# Design review: a minibinder against an RlpA-like double-psi beta-barrel protein

The starting design was a helical minibinder of 86 residues that laid its second helix across the target, an RlpA-like protein double-psi beta-barrel domain-containing protein.

Target sequence: MRKTIKSLAVLAAAAALPLTTSGTAWADIPFDQPVNGRATYYNDAGFGACGTQINAATQMLVAAPAAYWTTANPNNDPLCRGVSIRVSYNGRTITVPVVDKCPSCDSAHIDLSAPAFAQLADPGLGNIPVTWTFVRS

Starting binder sequence: SLEELKERYVRELRNLAEESRSDPDYHIWAASLARQLERDFNRLRERSPEKAREFFEYILRKMEEEVRRNPALREYFERMKRKLEQ

The two are predicted to dock like this:
């Protein structure tokens, strides 16, 4: 009888591992799930969607498709908190941080910074088939 | 025209960014949105005026969502919308 009460107290302490904390930081980000899609590139500069100054002409970074963003003001979006995209094309693989949003991209289309794209392909190609994956950084 | 409307929206977002300099969250948000609108509209317009219009409507919906969440922006946003309807 008394040992069962102590076991319930232990279960209550284990239930204090909050179900809400394990799933809330990156809810609905499909980590480690490869997407067969396309990559383009861009080269402008200014405030990225995550609120930092960026330069897509000189820095390794990516703009993620609109469908994965969950907040109207993206500064505080889960995608801005330790999320990167791993991208593969023709045996080459890079990983670049998500710092910007591509509102015009469908859910399989990513927009790489110019130098990131150049690591994978000749910039003259403009739009390449890729496999890409959200990863934690 | 749709391009003239886009230019007006980009200008008004840049004005909002300047008017909100004392609030970094809104300053950054407005400046970033103006850049996104300019970049992606120009791309879409070259491929499809219909897609560019849909994108423009998407951007407007996102702006309205932020105003609902943040009443401090309401006056700026309503003023901007009135200017755009003229």

At one end of helix 2, binder His27, Ile28, Ala31 and Ser32 gathered around target Phe47. Further along, binder Arg35, Arg39 and Arg43 faced an acidic patch formed by target Asp44, Asp100 and Asp111. Helices 2 and 3 also met the target loops carrying Asn73, Pro103 and Ser104, while helix 1 made no steady contact.

All structures and outcomes here were computed, and none was tested by experiment. Each mutant was built from and compared with the parent, meaning the best design up to that point.

## 1. R35N

Predicted affinity fell sharply after R35N. Binder Arg35 had formed salt bridges with target Asp44 and Asp100 and a hydrogen bond to the backbone of target Phe47. Asparagine is shorter and neutral, so it probably could not replace these links. The mutant could not be placed reliably on the target and was dropped.

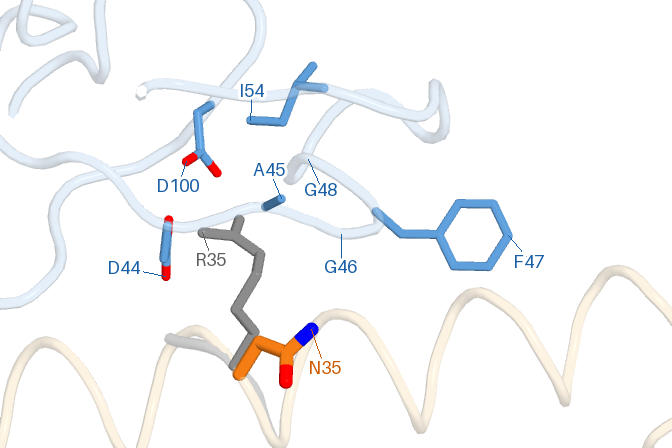
R35N laid onto the parent's pose, with the old side chain in gray, the new one in orange and target residues, including Asp44, Phe47 and Asp100, in blue. Throughout, dashed lines are the polar contacts of just the one model drawn; a bond that most other predictions lack is treated as absent in the text.

## 2. N15R and R45Y

Together, N15R and R45Y helped predicted binding, and this mutant became the parent. Binder Arg15, in helix 1, reached target Ala72, whereas Asn15 had made no lasting contact. Position 45, in helix 2, had no steady partner before or after.

Binder Leu5, Arg8 and Tyr9 now engaged the target's Pro103–Ser104 loop, which binder Leu44 and Phe55 released, and binder Ser32 lost its hydrogen bond to target Phe47. Recruiting helix 1 may explain the gain, but neither substitution was tested alone.

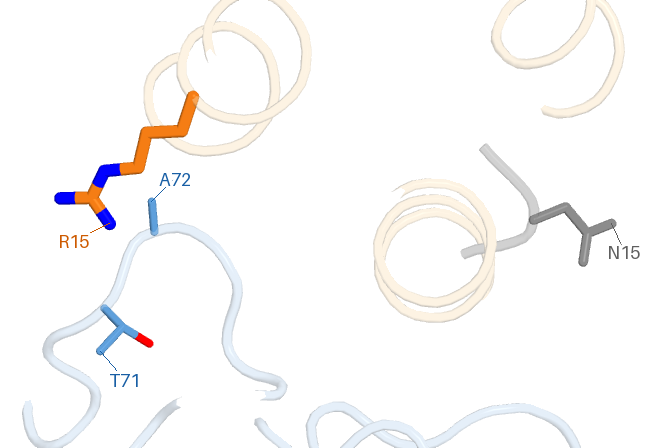
N15R beside target Thr71 and Ala72, with the old binder laid onto the new pose.

## 3. R39D

Under R39D, modelled affinity moved steeply downward, and the parent stayed. Binder Arg39, in helix 2, had rested against target Tyr42, paired with target Asp44 and Asp100, and bonded to the backbone of target Lys101. The mutant gave no dependable binding mode, plausibly because it brought a carboxylate into an already acidic patch.

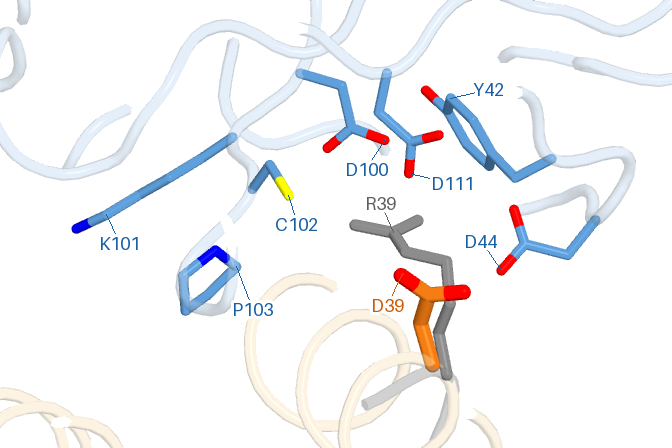
R39D laid onto the parent's pose, near target Tyr42, Asp44, Asp100 and Asp111.

## 4. Y9I and R35M

With Y9I and R35M engineered in, the binder was predicted to be a much looser partner, and neither was kept. Binder Ile9 lost the contact that tyrosine had made with target Pro103. Binder Met35 lay along target residues Asp44 to Phe47 and touched target Ile54, but lacked arginine's salt bridges and hydrogen bond. Binder Arg39 also lost target Asp44. Nonpolar contact seemed a poor replacement for charge pairing, although Y9I may have shared the blame.

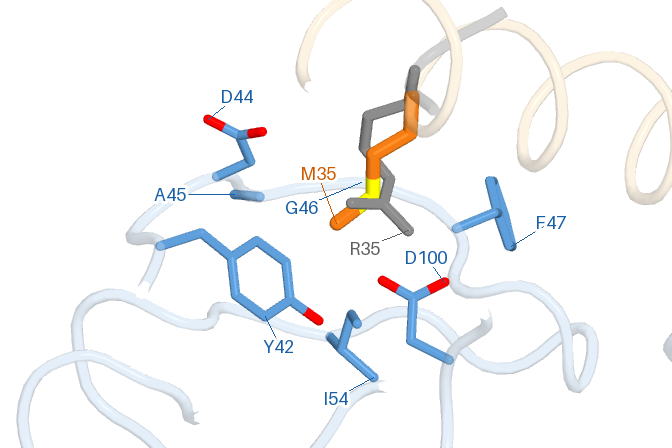
R35M with target Asp44, Phe47, Ile54 and Asp100.

## 5. D25S

As modelled, D25S was a non-event for binding. Binder Asp25, in the loop before helix 2, only grazed target Asn73 and Asn75 in the parent. Serine made a hydrogen bond to target Asn73, but such a bond may gain little over one to water. Asp25 was retained.

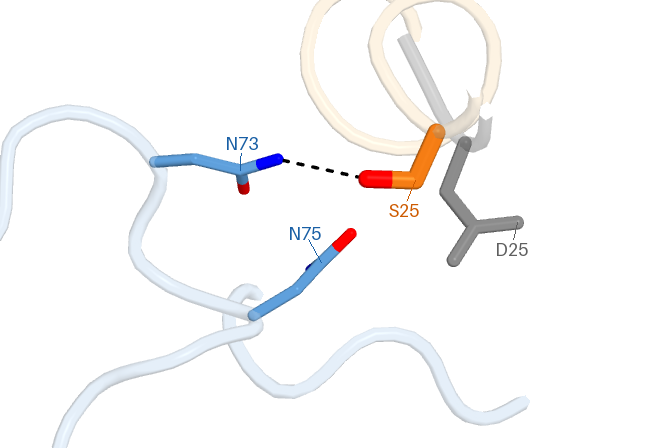
D25S beside target Asn73 and Asn75.

## 6. W29F

Predicted affinity improved after W29F, which was carried forward. Binder Trp29, in helix 2, had touched target Ala72, Asn73 and Pro74, and phenylalanine kept Asn73 and Pro74. Elsewhere, binder Glu19 gained contact with target Asn73, and binder Arg8 added hydrogen bonds to the backbone of target Ser104 and Cys105. The smaller ring may have let helix 1 settle more closely.

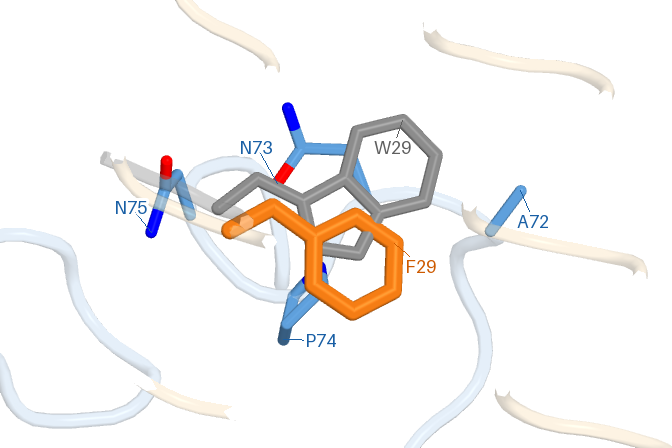
W29F against target Ala72, Asn73 and Pro74.

## 7. R39L

R39L severely hindered predicted binding and was discarded. In this parent, binder Arg39 paired with target Asp111 as well as Asp44 and Asp100. With leucine, no convincing complex emerged. Since leucine adds no negative charge, repulsion alone was unlikely to explain the earlier R39D result: losing the arginine appeared to be enough.

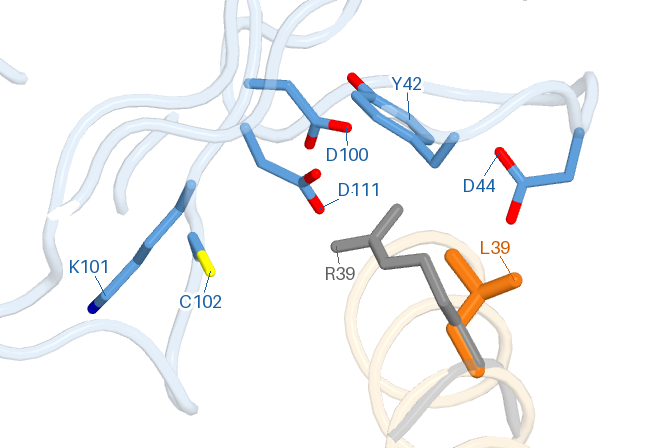
R39L laid onto the parent's pose, near target Tyr42, Asp44, Asp100 and Asp111.

## 8. I28F and D40Y

Under I28F and D40Y, computed affinity dropped a long way, and the parent stood. Binder Phe28 still met target Phe47 but lost isoleucine's contact with target Gly51. Binder Tyr40 touched target Ser104 without aspartate's hydrogen bond. The binder shifted, gaining hydrogen bonds to the target backbone at Ala49 and Lys101 but losing, among other contacts, that of binder Ser32 with target Phe47. Added bulk probably displaced helix 2, though either substitution could have been responsible.

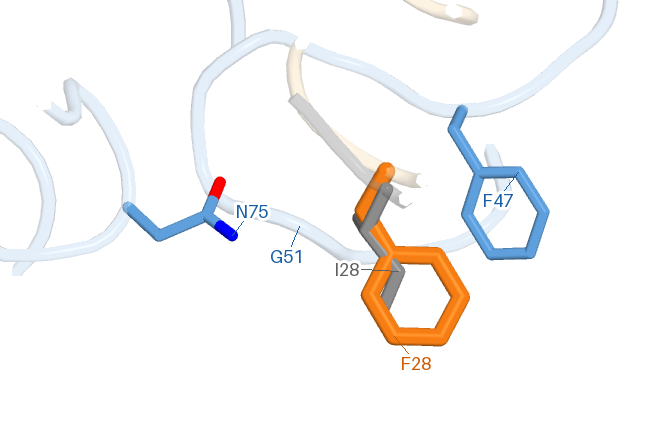
I28F with target Phe47, Gly51 and Asn75.

## 9. Y76F

With Y76F built in, the binder was predicted to be an essentially unchanged partner. Binder position 76, in helix 4, made no persistent contact with either ring, so the hydroxyl apparently offered the interface nothing. Tyr76 stayed.

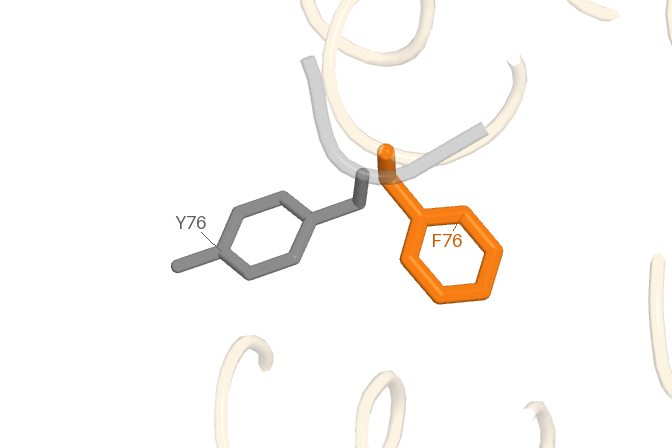
Y76F, with no target residue near enough to be drawn.

## 10. E12W and R35A

The pairing of E12W and R35A was a heavy loss for predicted binding and was not kept. It removed the salt bridge from binder Glu12, in helix 1, to target Lys101, along with those from binder Arg35 to target Asp44 and Asp100. The mutant's position on the target was left uncertain. This matched the other Arg35 replacements, but the effect of E12W could not be separated.

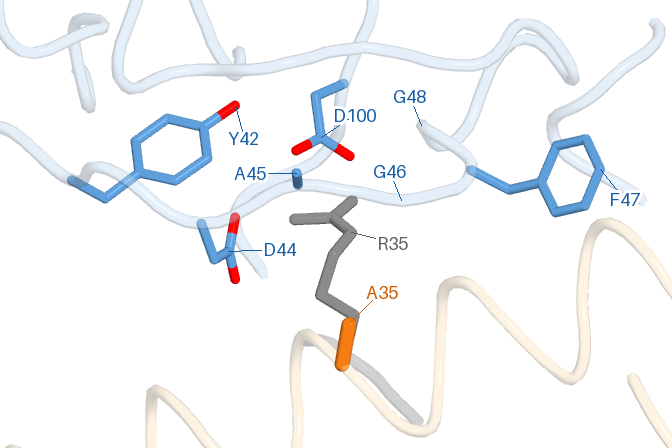
R35A laid onto the parent's pose, near target Asp44, Phe47 and Asp100.

## 11. R8L

Predicted affinity was reduced after R8L, so the arginine stayed. Binder Arg8 had hydrogen-bonded to the backbone of target Pro103, Ser104 and Cys105, while leucine merely leaned on Pro103. Binder Gln36 also lost its hydrogen bond to target Asp100. The loop's backbone carbonyls likely favored a hydrogen-bond donor, which leucine's side chain lacks.

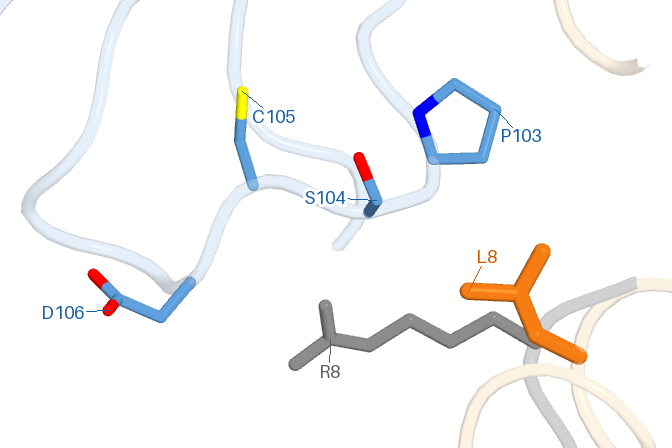
R8L beside target Pro103, Ser104, Cys105 and Asp106.

## 12. E19R

For this binder, E19R hindered modelled binding and was set aside. Binder Glu19, in helix 1, had touched target Ala72 and Asn73, and arginine kept only Asn73. The binder shifted, so that its Phe29 left target Asn73 and its Arg8 lost the bond to target Ser104. The longer side chain may have crowded this spot, although the charge reversal could also have mattered.

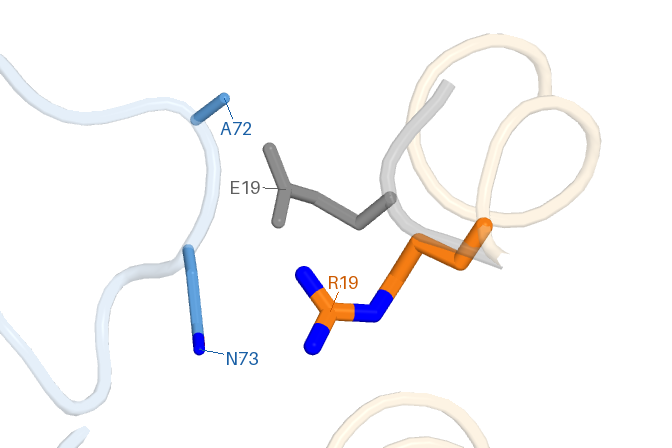
E19R beside target Ala72 and Asn73.

## 13. R39V

Under R39V, expected affinity fell steeply, and the parent remained. Short, uncharged valine could not reproduce the salt bridges from binder Arg39 to the target's aspartates, and no trustworthy arrangement was found. Along with the aspartate and leucine mutants, this suggested a need for reach and positive charge.

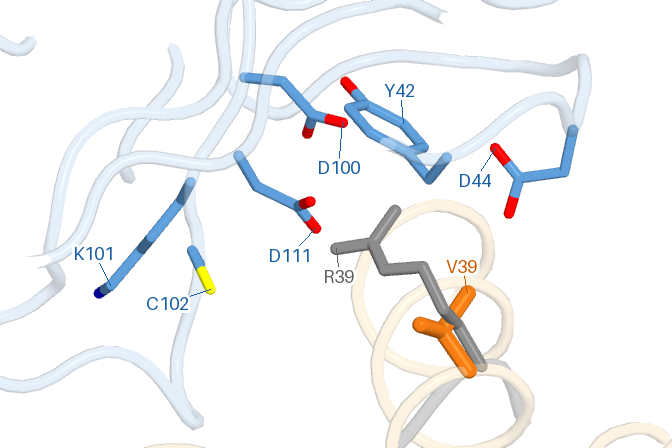
R39V laid onto the parent's pose, near target Tyr42, Asp44, Asp100 and Asp111.

## 14. E19A

With E19A engineered in, the binder was predicted to be a tighter partner, and it became the parent. Binder Ala19 kept the contact with target Asn73 and gave up target Ala72. Binder Glu12 settled against target Lys101, while binder Arg8 traded hydrogen bonds to target Pro103 and Cys105 for close contact with Pro103 and Asp106. Read alongside E19R, this suggested that a small side chain here let helix 1 sit better.

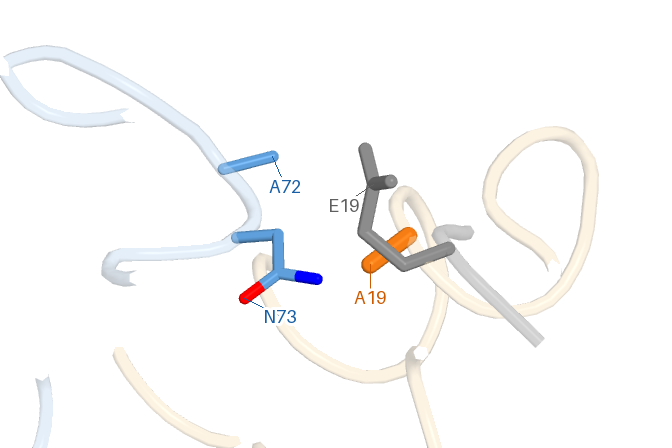
E19A beside target Ala72 and Asn73.

## 15. V10L

V10L made no real difference to predicted binding and was not adopted. Although binder position 10 lies in helix 1, neither valine nor leucine steadily touched the target, and the extra carbon was apparently tolerated.

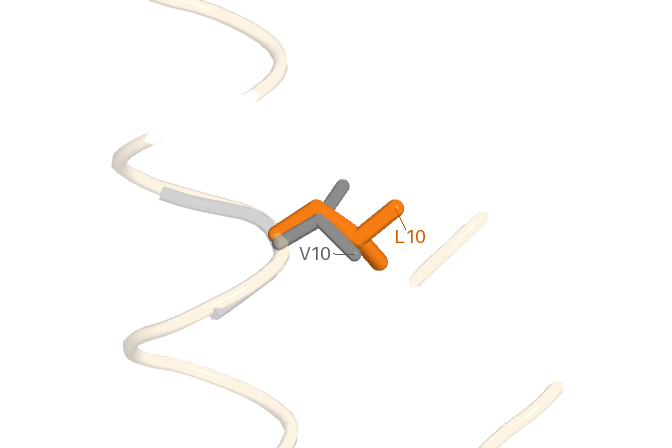
V10L, with no target residue near enough to be drawn.

## 16. I59L

Computed affinity was about the same after I59L, and isoleucine was retained. Binder Ile59, in helix 3, had touched target Pro103 in the starting design but no longer did in the parent, and leucine made no steady contact either. Binder Ala19 gained target Ala72 and binder Arg39 lost its salt bridge to target Asp100, with no evident net effect.

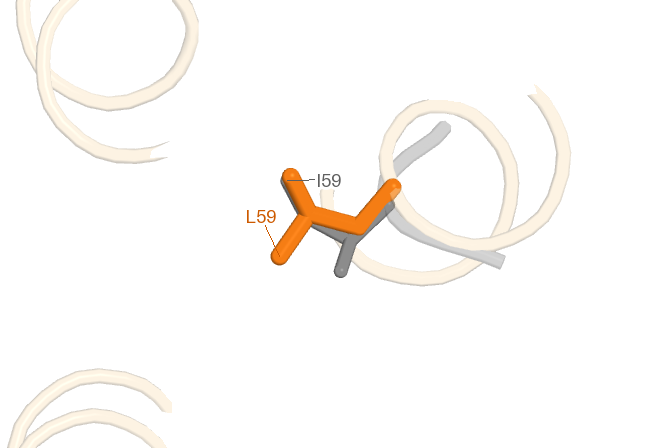
I59L, with no target residue near enough to be drawn.

## 17. I28L

I28L was binding-neutral in the prediction, so the parent stayed. Like isoleucine, binder Leu28 rested against target Phe47 and Gly51, suggesting that either aliphatic shape fitted. Some contacts lapsed elsewhere, including that of binder Ser32 with target Phe47, so losing this one was unlikely by itself to explain mutant 8.

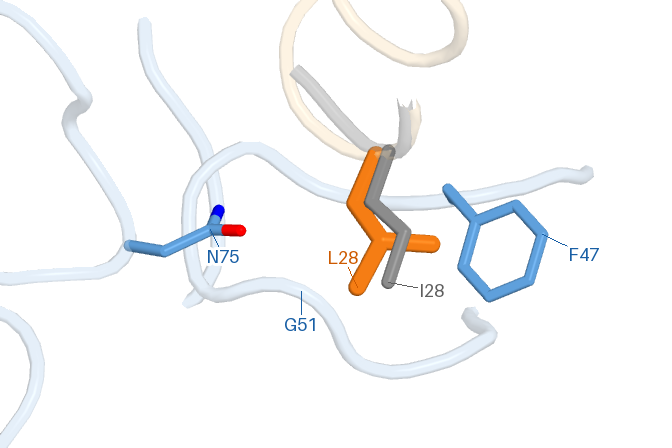
I28L with target Phe47, Gly51 and Asn75.

## 18. S32I

Under S32I, predicted affinity moved sharply downward, and serine was kept. Binder Ser32 had sat against target Phe47 and Gly48. Isoleucine also reached target Ala49, but binder Ile28 lost target Gly51, binder Ala31 lost target Phe47, and binder Glu12 eased off target Lys101. The branched side chain probably acted as a wedge where helix 2 ran close to the target backbone.

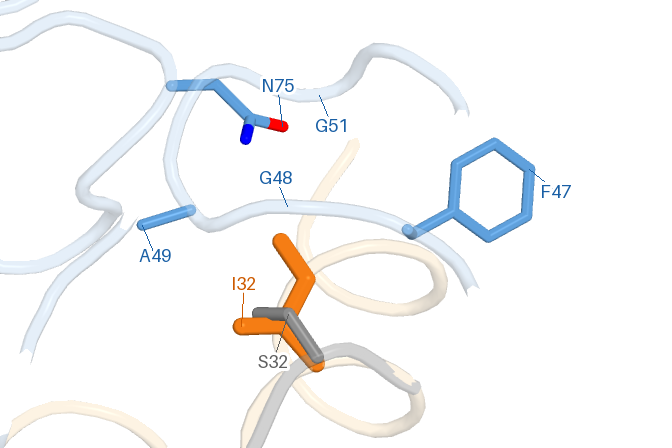
S32I against target Phe47, Gly48, Ala49 and Gly51.

## 19. R15A

With R15A built in, the binder was expected to be much the same partner, and the parent was kept. Binder Ala15 still touched target Ala72. It lost arginine's hydrogen bond to the backbone of target Trp69, but also removed a positive charge near target Lys101, and these effects may have cancelled. Arginine itself therefore seemed dispensable here.

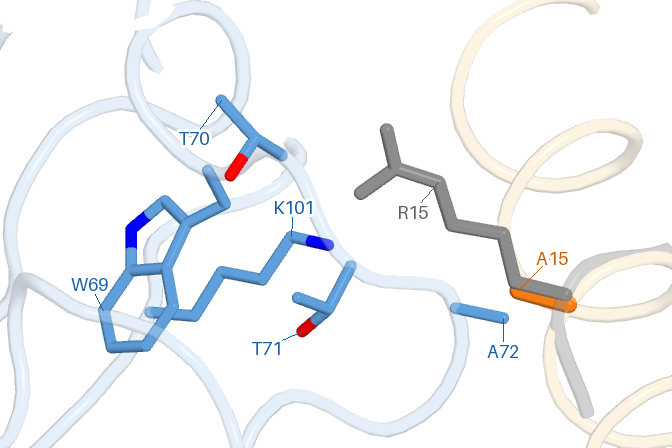
R15A with target Trp69, Ala72 and Lys101.

## The resulting design and what the predictions favored

The best design was mutant 14, carrying N15R, W29F, R45Y and E19A. Its predicted binding was far better than that of the starting design, and its interface was modelled with confidence.

Final binder sequence: SLEELKERYVRELRRLAEASRSDPDYHIFAASLARQLERDFNRLYERSPEKAREFFEYILRKMEEEVRRNPALREYFERMKRKLEQ

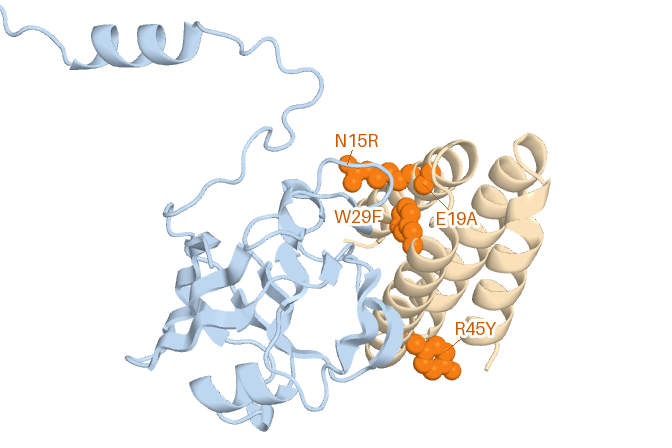
The whole final complex, with the target in pale blue, the binder in pale orange and the side chains that differ from the start as orange spheres.

Above all, the predictions favored arginine at binder positions 35 and 39, facing the acidic patch of target Asp44, Asp100 and Asp111. Every mutant lacking either arginine fared far worse. Binder Gln36, Asp40 and Arg43 added polar contacts nearby, though none was tested alone. Around target Phe47, the favored arrangement was a small residue at binder position 32 and isoleucine or leucine at 28.

On the flanks, the target's Pro103–Asp106 loop was better served by a hydrogen-bonding arginine than by leucine at binder position 8. The target's Ala72–Pro74 stretch favored alanine at binder position 19 and phenylalanine over tryptophan at 29. Binder positions 10, 15, 25, 59 and 76 tolerated the substitutions tried. The changes to avoid, on these predictions, were neutral or acidic replacements for the central arginines and added bulk where the helices lay close to the target, particularly at binder positions 19 and 32.